Designing a minibinder for a lipocalin-like protein

A tryptophan on a strand offers its broad aromatic ring to a binding site that also includes several loops and an acidic helix. The site belongs to the target, a lipocalin-like domain-containing protein from Hyphomicrobiales. Every structure and binding effect here is computed rather than measured.

Target sequence: MATAEALLGTWKMISWTRELVATGAVTDAMGSDPVGYISYQPDGRMMALVLDRNRVKPVGSAPSPEEKIDLFDSMLAYAAAYTLEDDKVTHHVDAAWNPTWQIDLIRPYTLVGDRLVISGAPGHDPATGEAVIYRMEFRKV

Starting binder: QEEIPRNDPADVAEYRRLAARLDELRDAGIDLHADPEGRRVVAGSRELRKKFRAKGYMVFDTGAIMYQQ

In silico complex, binder last:
């Protein structure tokens, strides 16, 4: 299958899950219905915007310092050049809401029809430290 | 034991319970700032996030994917 052409377009996130390596148990990582988009373009650029569903609108017209921290921590947004291999896409991030994300992000993926799954080797649950596999599932818009 | 816990397991369980409750209230169309339970859930979640951040850990799973290779 011509993976490069099949990847092009805009993808809407339908789930972001944690799988506990020890047991195989799967839970939602960013709420039950995450808000997210990822796009890959023919010019070799990609963009991602993902928001935790649990984001709360500020109480006033401007966010308080505490609200700013929560809003900053509950999202990701970045732009990158990408390079594509049969089983992984690498995002060479050069613009991000959080500059610590301006690194190479190596993302194993599978692509079947209009379903894209990005997953990888085990990471760690930020709250518990437990070994988990994150999976982000998308459907083409 | 697969991993060493970063945070008190009871605090993590409570945080996740509050996150699930926040989803329920939002799905029901509740104004989280006007409703007494909504305000408690928002405030309680924020306090637990502060506690986790004081230990230097990321609070949301968005950061974890940066380390997954």
């Amino acid at each position: 299958m011509a993976t490069a052409e099949a990847l092009l377009g805009t993808w809407k996130m339908i789930s972001w899950t944690r799988e506990l390596v020890a047991t195989g148990a799967v839970t939602d990582a960013m709420g039950s219905d995450p808000v997210g988009y990822i796009s890959y373009q023919p010019d070799g650029r990609m963009m991602a915007l993902v928001l935790d569903r649990n984001r709360v609108k500020p109480v006033g017209s401007a966010p308080s310092p505490e609200e700013k921290i929560d809003l900053f921590d509950s999202m990701l947004a970045y732009a990158a050049a990408y390079t594509l291999e049969d089983d992984k896409v690498t995002h060479h991030v050069d613009a991000a809401w959080n500059p610590t994300w301006q690194i190479d992000l190596i993302r194993p993926y599978t692509l079947v029809g209009d379903r894209l799954v990005i997953s990888g080797a085990p990471g760690h649950d930020p709250a518990t430290g437990e070994a988990v596999i994150y999976r982000m599932e998308f459907r083409k818009v | 034991q697969e991993e060493i816990p970063r945070n008190d397991p009871a605090d993590v369980a409570e945080y996740r319970r509050l996150a699930a409750r926040l989803d329920e209230l939002r799905d029901a169309g509740i104004d989280l700032h006007a409703d007494p339970e909504g305000r408690r859930v928002v405030a309680g979640s924020r306090e637990l996030r502060k506690k986790f951040r004081a230990k230097g850990y990321m609070v949301f799973d968005t950061g974890a994917i940066m380390y997954q290779q």

Residues belong to the binder unless marked as the target's.

What is the expected affinity change for R26→N/Y57→W/D61→N? R26 hydrogen-bonds to the backbone of target R53 and R55, Y57 grazes target P126, and loop residue D61 pairs with target R18 but lies near target D125.

Prediction: An increase, and the substitutions are kept. In a shifted pose, N26 bonds to target N54, W57 covers target H124 and P126, and N61 bonds to target D52 and N54. A larger ring and less charge repulsion may both help, though neither is isolated.

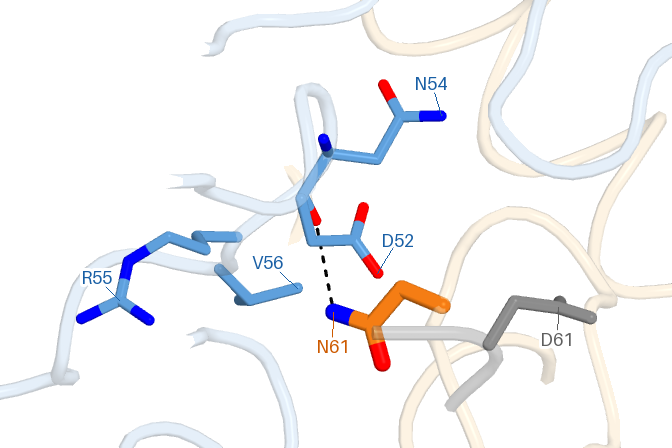
D61→N near target D52 and N54, with the old binder laid onto the new pose, the old side chain gray, the new orange and target residues blue. Each close-up shows one of several predicted models, with close polar atoms joined by dashes; the text goes by what most predictions agree on, which may be fewer bonds.

Any predicted binding penalty from N7→I/P9→L/F60→S? N7 bonds to the backbone of target P126, P9 touches target A127, and strand residue F60 rests against target M30, D52 and S74.

Prediction: Yes, a penalty. I7 and L9 keep their partners, but S60 only hydrogen-bonds to target D52. Serine is probably too small to replace the ring.

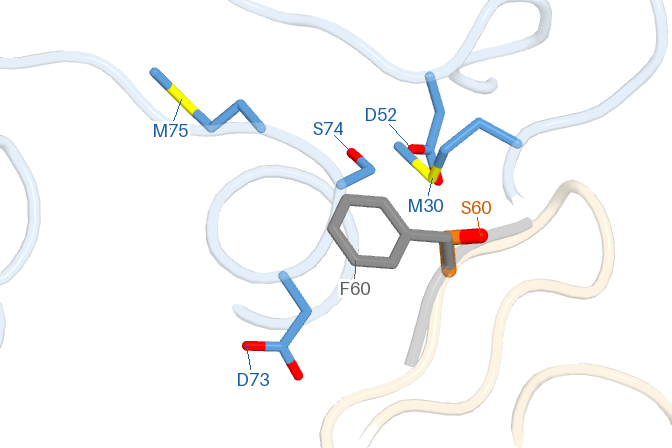
F60→S beside target M30, D52 and S74.

Can N61→D/T62→N be expected to out-bind the best design so far? Both old residues bond through their backbones to target D52, and T62 also touches target A29 and M30.

Prediction: No, it falls far short. No reliable pose emerges, but an acid placed beside target D52 plausibly repels it.

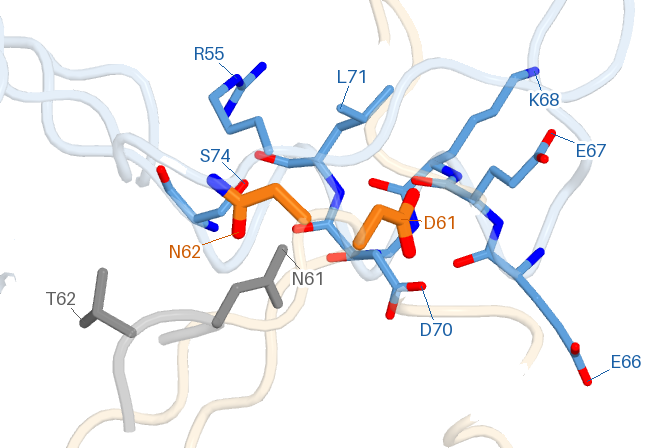
N61→D/T62→N laid onto the earlier pose, with target R55, D70 and S74.

How is affinity expected to change with P9→V/V59→R? P9, in the first helix, meets target A127, while strand residue V59 only brushes target D73.

Prediction: It decreases. The pose shifts, leaving V9 and R59 with little contact. New salt bridges form elsewhere, but apparently fail to offset losses that include an N7 bond to target P126.

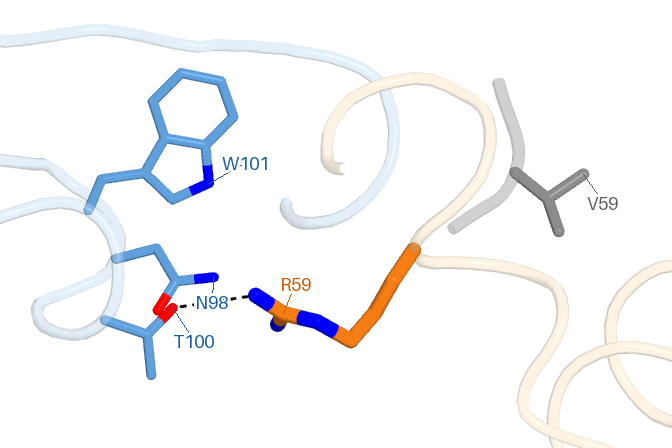
V59→R near target N98 and W101, with the old binder laid onto the new pose.

Does W57→Y/T62→N/A64→H carry a computed binding penalty? W57 covers target H124 and P126, T62 contacts target A29, M30 and D52, and strand residue A64 skims target A29 and M30.

Prediction: Yes, it does. H64 reaches target W16 and Y134, but Y57 loses target H124 and N62 trades the threonine's contacts for a bond to target N54. The losses may outweigh the gain.

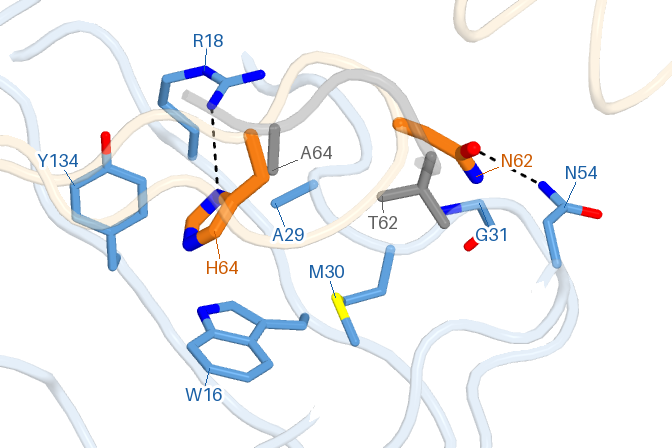
T62→N/A64→H among target W16, A29, N54 and Y134.

Is D23→A/F60→M predicted to out-bind the best design so far? D23, in the first helix, pairs with target R53 and bonds to target N54, while F60 lies against target M30, D52 and S74.

Prediction: No, it ties and is not kept. A23 gives up both polar links, and M60 retains target D52 and S74. Added packing elsewhere may compensate.

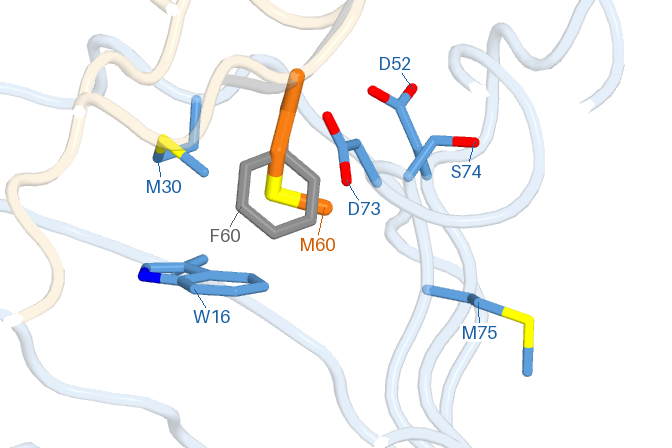
F60→M near target M30, D52 and S74.

What happens to the modelled affinity with D23→Q/T62→N? D23 engages target R53 and N54, and T62 meets target A29, M30 and D52.

Prediction: A decrease. Q23 keeps its neighbours without the salt bridge, and N62 loses the bond to target A29. Since the mutant with A23 ties without that bridge, N62 is the likelier cause.

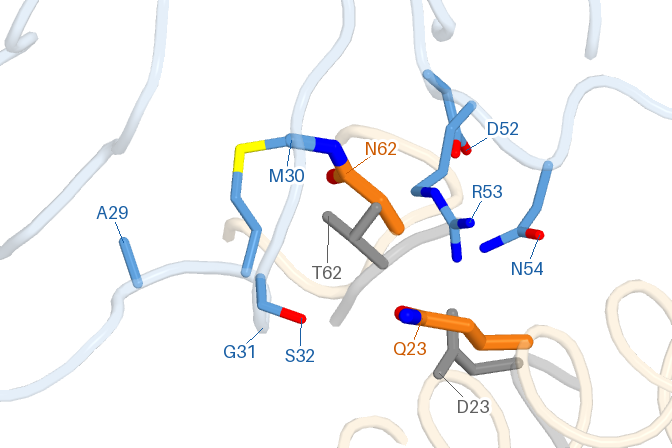
D23→Q/T62→N with target M30, D52, R53 and N54.

Is there a predicted binding cost to D23→E/M58→R? D23 pairs with target R53, and strand residue M58 nestles against target L76, W97 and W101.

Prediction: None; it's a bonus, and both substitutions carry forward. E23 keeps the salt bridge and reaches target S32. R58 bonds to the backbone of target D73 and M75 while still touching target W97. Both longer side chains add hydrogen bonds, so either could be responsible.

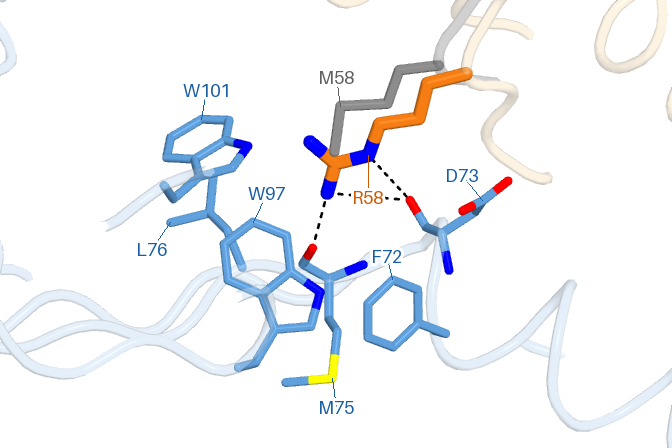
M58→R among target D73, M75 and W97.

Can the H33→M/T62→Y mutant be expected to out-bind the best design so far? Loop residue H33 bonds to the backbone of target K57 and touches target V59, while T62 fits against target M30, G31, D52 and N54.

Prediction: No, it falls well behind. The binder cannot be placed with confidence, so crowding by tyrosine and loss of the histidine's bond are only possible explanations.

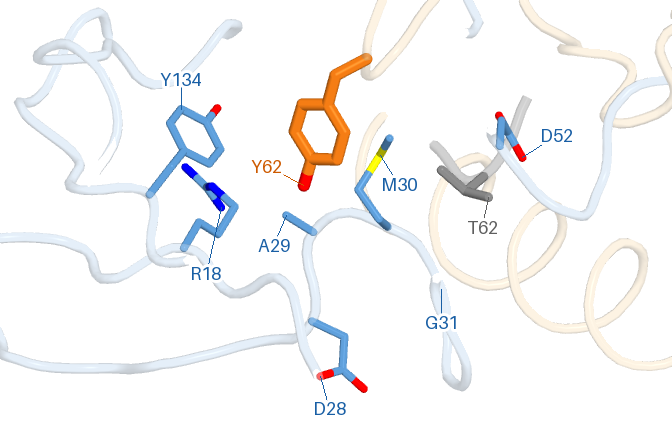
T62→Y laid onto the earlier pose, near target M30, G31 and D52.

What affinity change is expected from N26→S/R53→I/M66→G? N26 bonds to target N54, the binder's R53 pairs with target D70 and D73, and M66 touches target W16 and Y134.

Prediction: A large decrease, with no dependable pose. Isoleucine cannot pair with acids, and glycine removes packing and may loosen the second strand, but the blame cannot be divided.

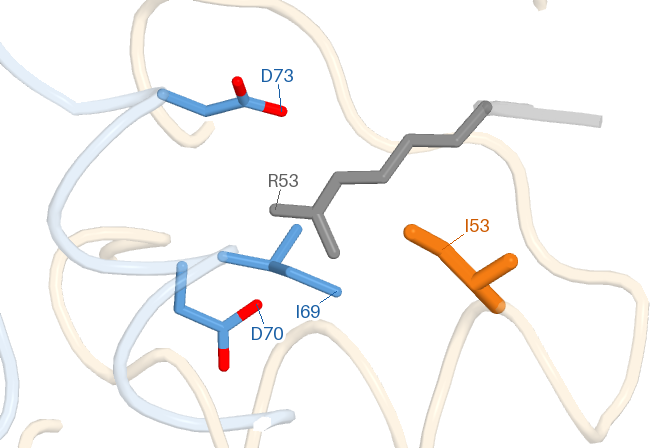
Binder R53→I laid onto the earlier pose, facing target I69, D70 and D73.

Any predicted binding penalty from N7→M/N26→S/H33→T? The old residues hydrogen-bond to target P126, N54 and K57, respectively.

Prediction: Yes, a penalty. M7 keeps the backbone-to-backbone bond but loses the other, S26 hardly reaches target N54, and T33 touches only target V59. The missing hydrogen bonds probably add up.

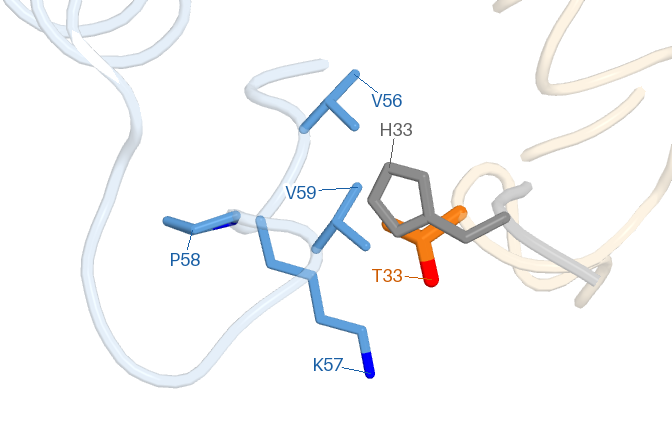
H33→T beside target K57 and V59.

Can S45→A/A64→L be expected to out-bind the best design so far? S45, in the second helix, has no lasting target contact, and A64 just grazes target A29 and M30.

Prediction: Yes, it can, and both substitutions stay. L64 settles against target W16, A29, M30 and Y134. Filling this hydrophobic patch is the likely benefit, although A45, still without a partner, could stabilize its helix.

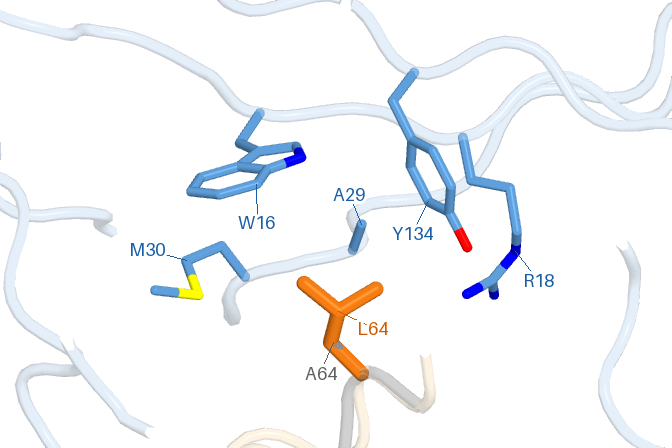
A64→L among target W16, A29, M30 and Y134.

What is the expected affinity change for R6→Y/W57→A? Loop residue R6 lies along target A127 and T128, bonding to the latter's backbone, and W57 covers target H124 and P126.

Prediction: A large decrease. Y6 touches target T128 and G129 without that bond, A57 loses steady contact, and nearby R58 and N61 shed bonds. The tryptophan may support this whole stretch.

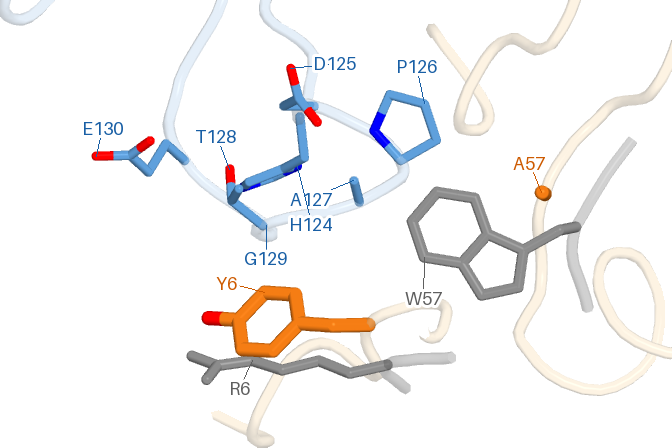
R6→Y/W57→A along target H124, P126 and T128.

Does modelled binding suffer with R6→F/R46→I? R6 bonds to target T128, while R46, in the second helix, touches target E66 and pairs with target D70.

Prediction: Yes, it does. F6 leans on target H124, P126 and G129, and I46 scarcely meets the acids. The new packing seems a poor exchange for a hydrogen bond and a salt bridge.

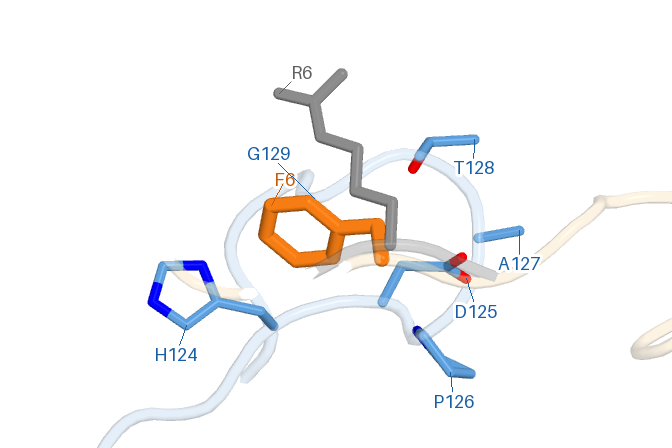
R6→F near target H124, P126 and G129.

Can R6→V/F60→L beat the best design so far? R6 contacts target A127 and T128, and F60 contacts target M30, D52 and S74.

Prediction: No, it falls short. V6 keeps the packing but not the hydrogen bond, and L60 loses target D52. Either loss could matter.

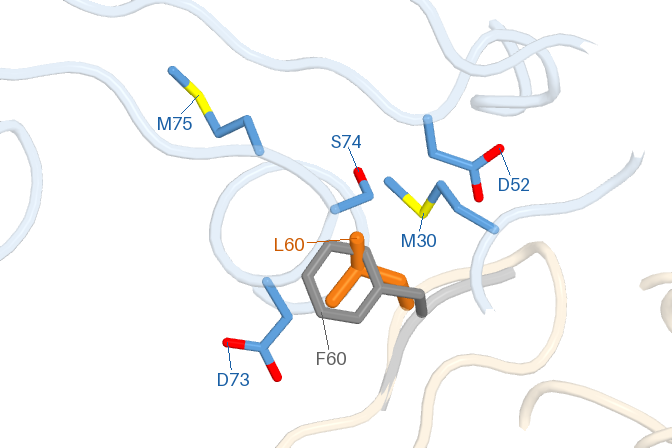
F60→L beside target M30, D52 and S74.

How is affinity expected to respond to R58→M/N61→D/L64→A? R58 bonds to target D73 and M75, N61 bonds to target D52 and N54, and L64 fills the patch by target W16.

Prediction: It drops sharply. M58 lacks the arginine's bonds, D61 puts negative charge beside target D52, and A64 no longer reaches target W16 or Y134. All three reversions plausibly contribute.

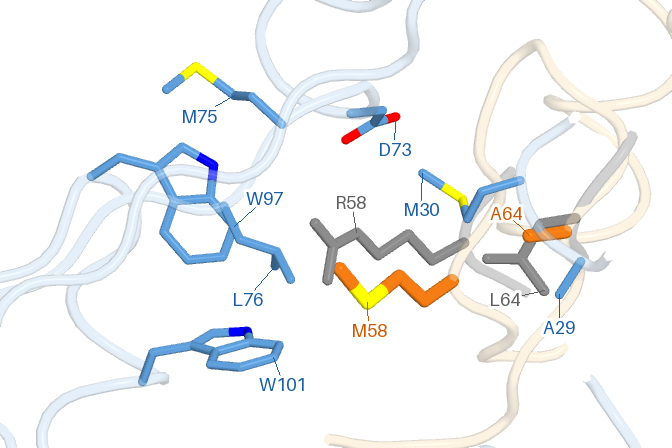
R58→M/L64→A with target A29, M30, D73 and W97.

Any computed binding penalty from T62→V/Q69→K? T62 touches target M30 and bonds through its backbone to target D52, while terminal Q69 has no steady partner.

Prediction: None, and no bonus either, so neither is kept. V62 preserves those contacts and also meets target R53 and N54, while K69 stays free. Valine's similar branched shape may be enough.

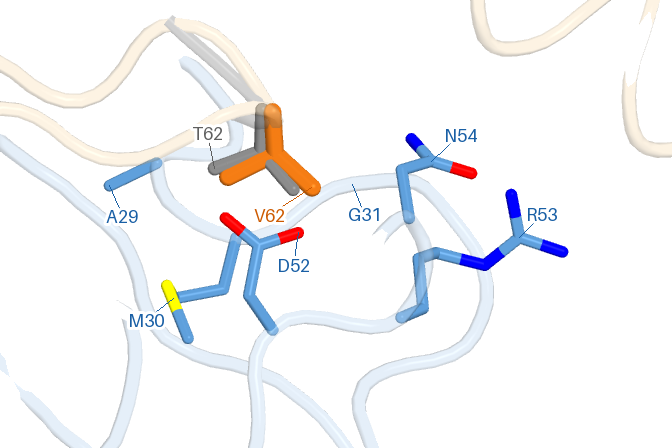
T62→V near target M30, D52 and N54.

The best design overall carries D23→E/R26→N/S45→A/Y57→W/M58→R/D61→N/A64→L. Its interface is confidently modelled, and it is predicted to bind far better than the starting binder.

Final binder: QEEIPRNDPADVAEYRRLAARLEELNDAGIDLHADPEGRRVVAGARELRKKFRAKGWRVFNTGLIMYQQ

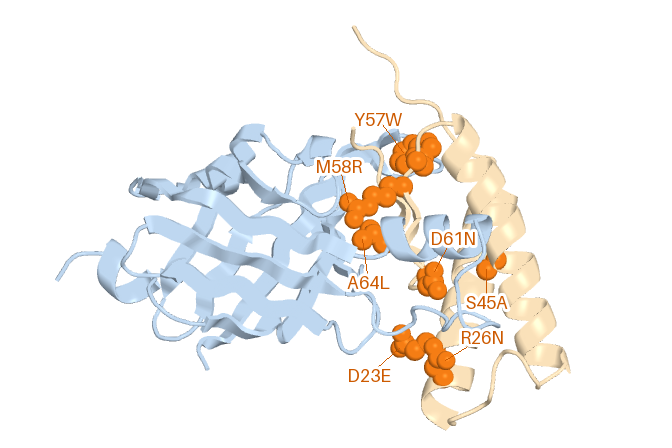
The final complex, with the target pale blue, the binder pale orange and side chains that differ from the start as orange spheres.

The predictions favor a binder with hydrophobic bulk in three places: tryptophan at 57 against target H124 and P126, phenylalanine or perhaps methionine at 60 against target D52 and S74, and leucine at 64 beside target W16 and Y134. They favor positive side chains, notably the binder's R46 and R53, facing the target's acidic helix. Around these sit hydrogen bonds from R6, N7, E23, N26, H33 and R58, many to the target's backbone. Near target D52, the preference is for neutral asparagine at 61 and compact threonine or valine at 62.

Because the substitutions come in groups, these individual preferences are inferences. With that caution, the predictions argue against aspartate at 61, asparagine or tyrosine at 62, small residues at 57 or 60, and hydrophobic replacements at 6, 7, 33, 46 or 53.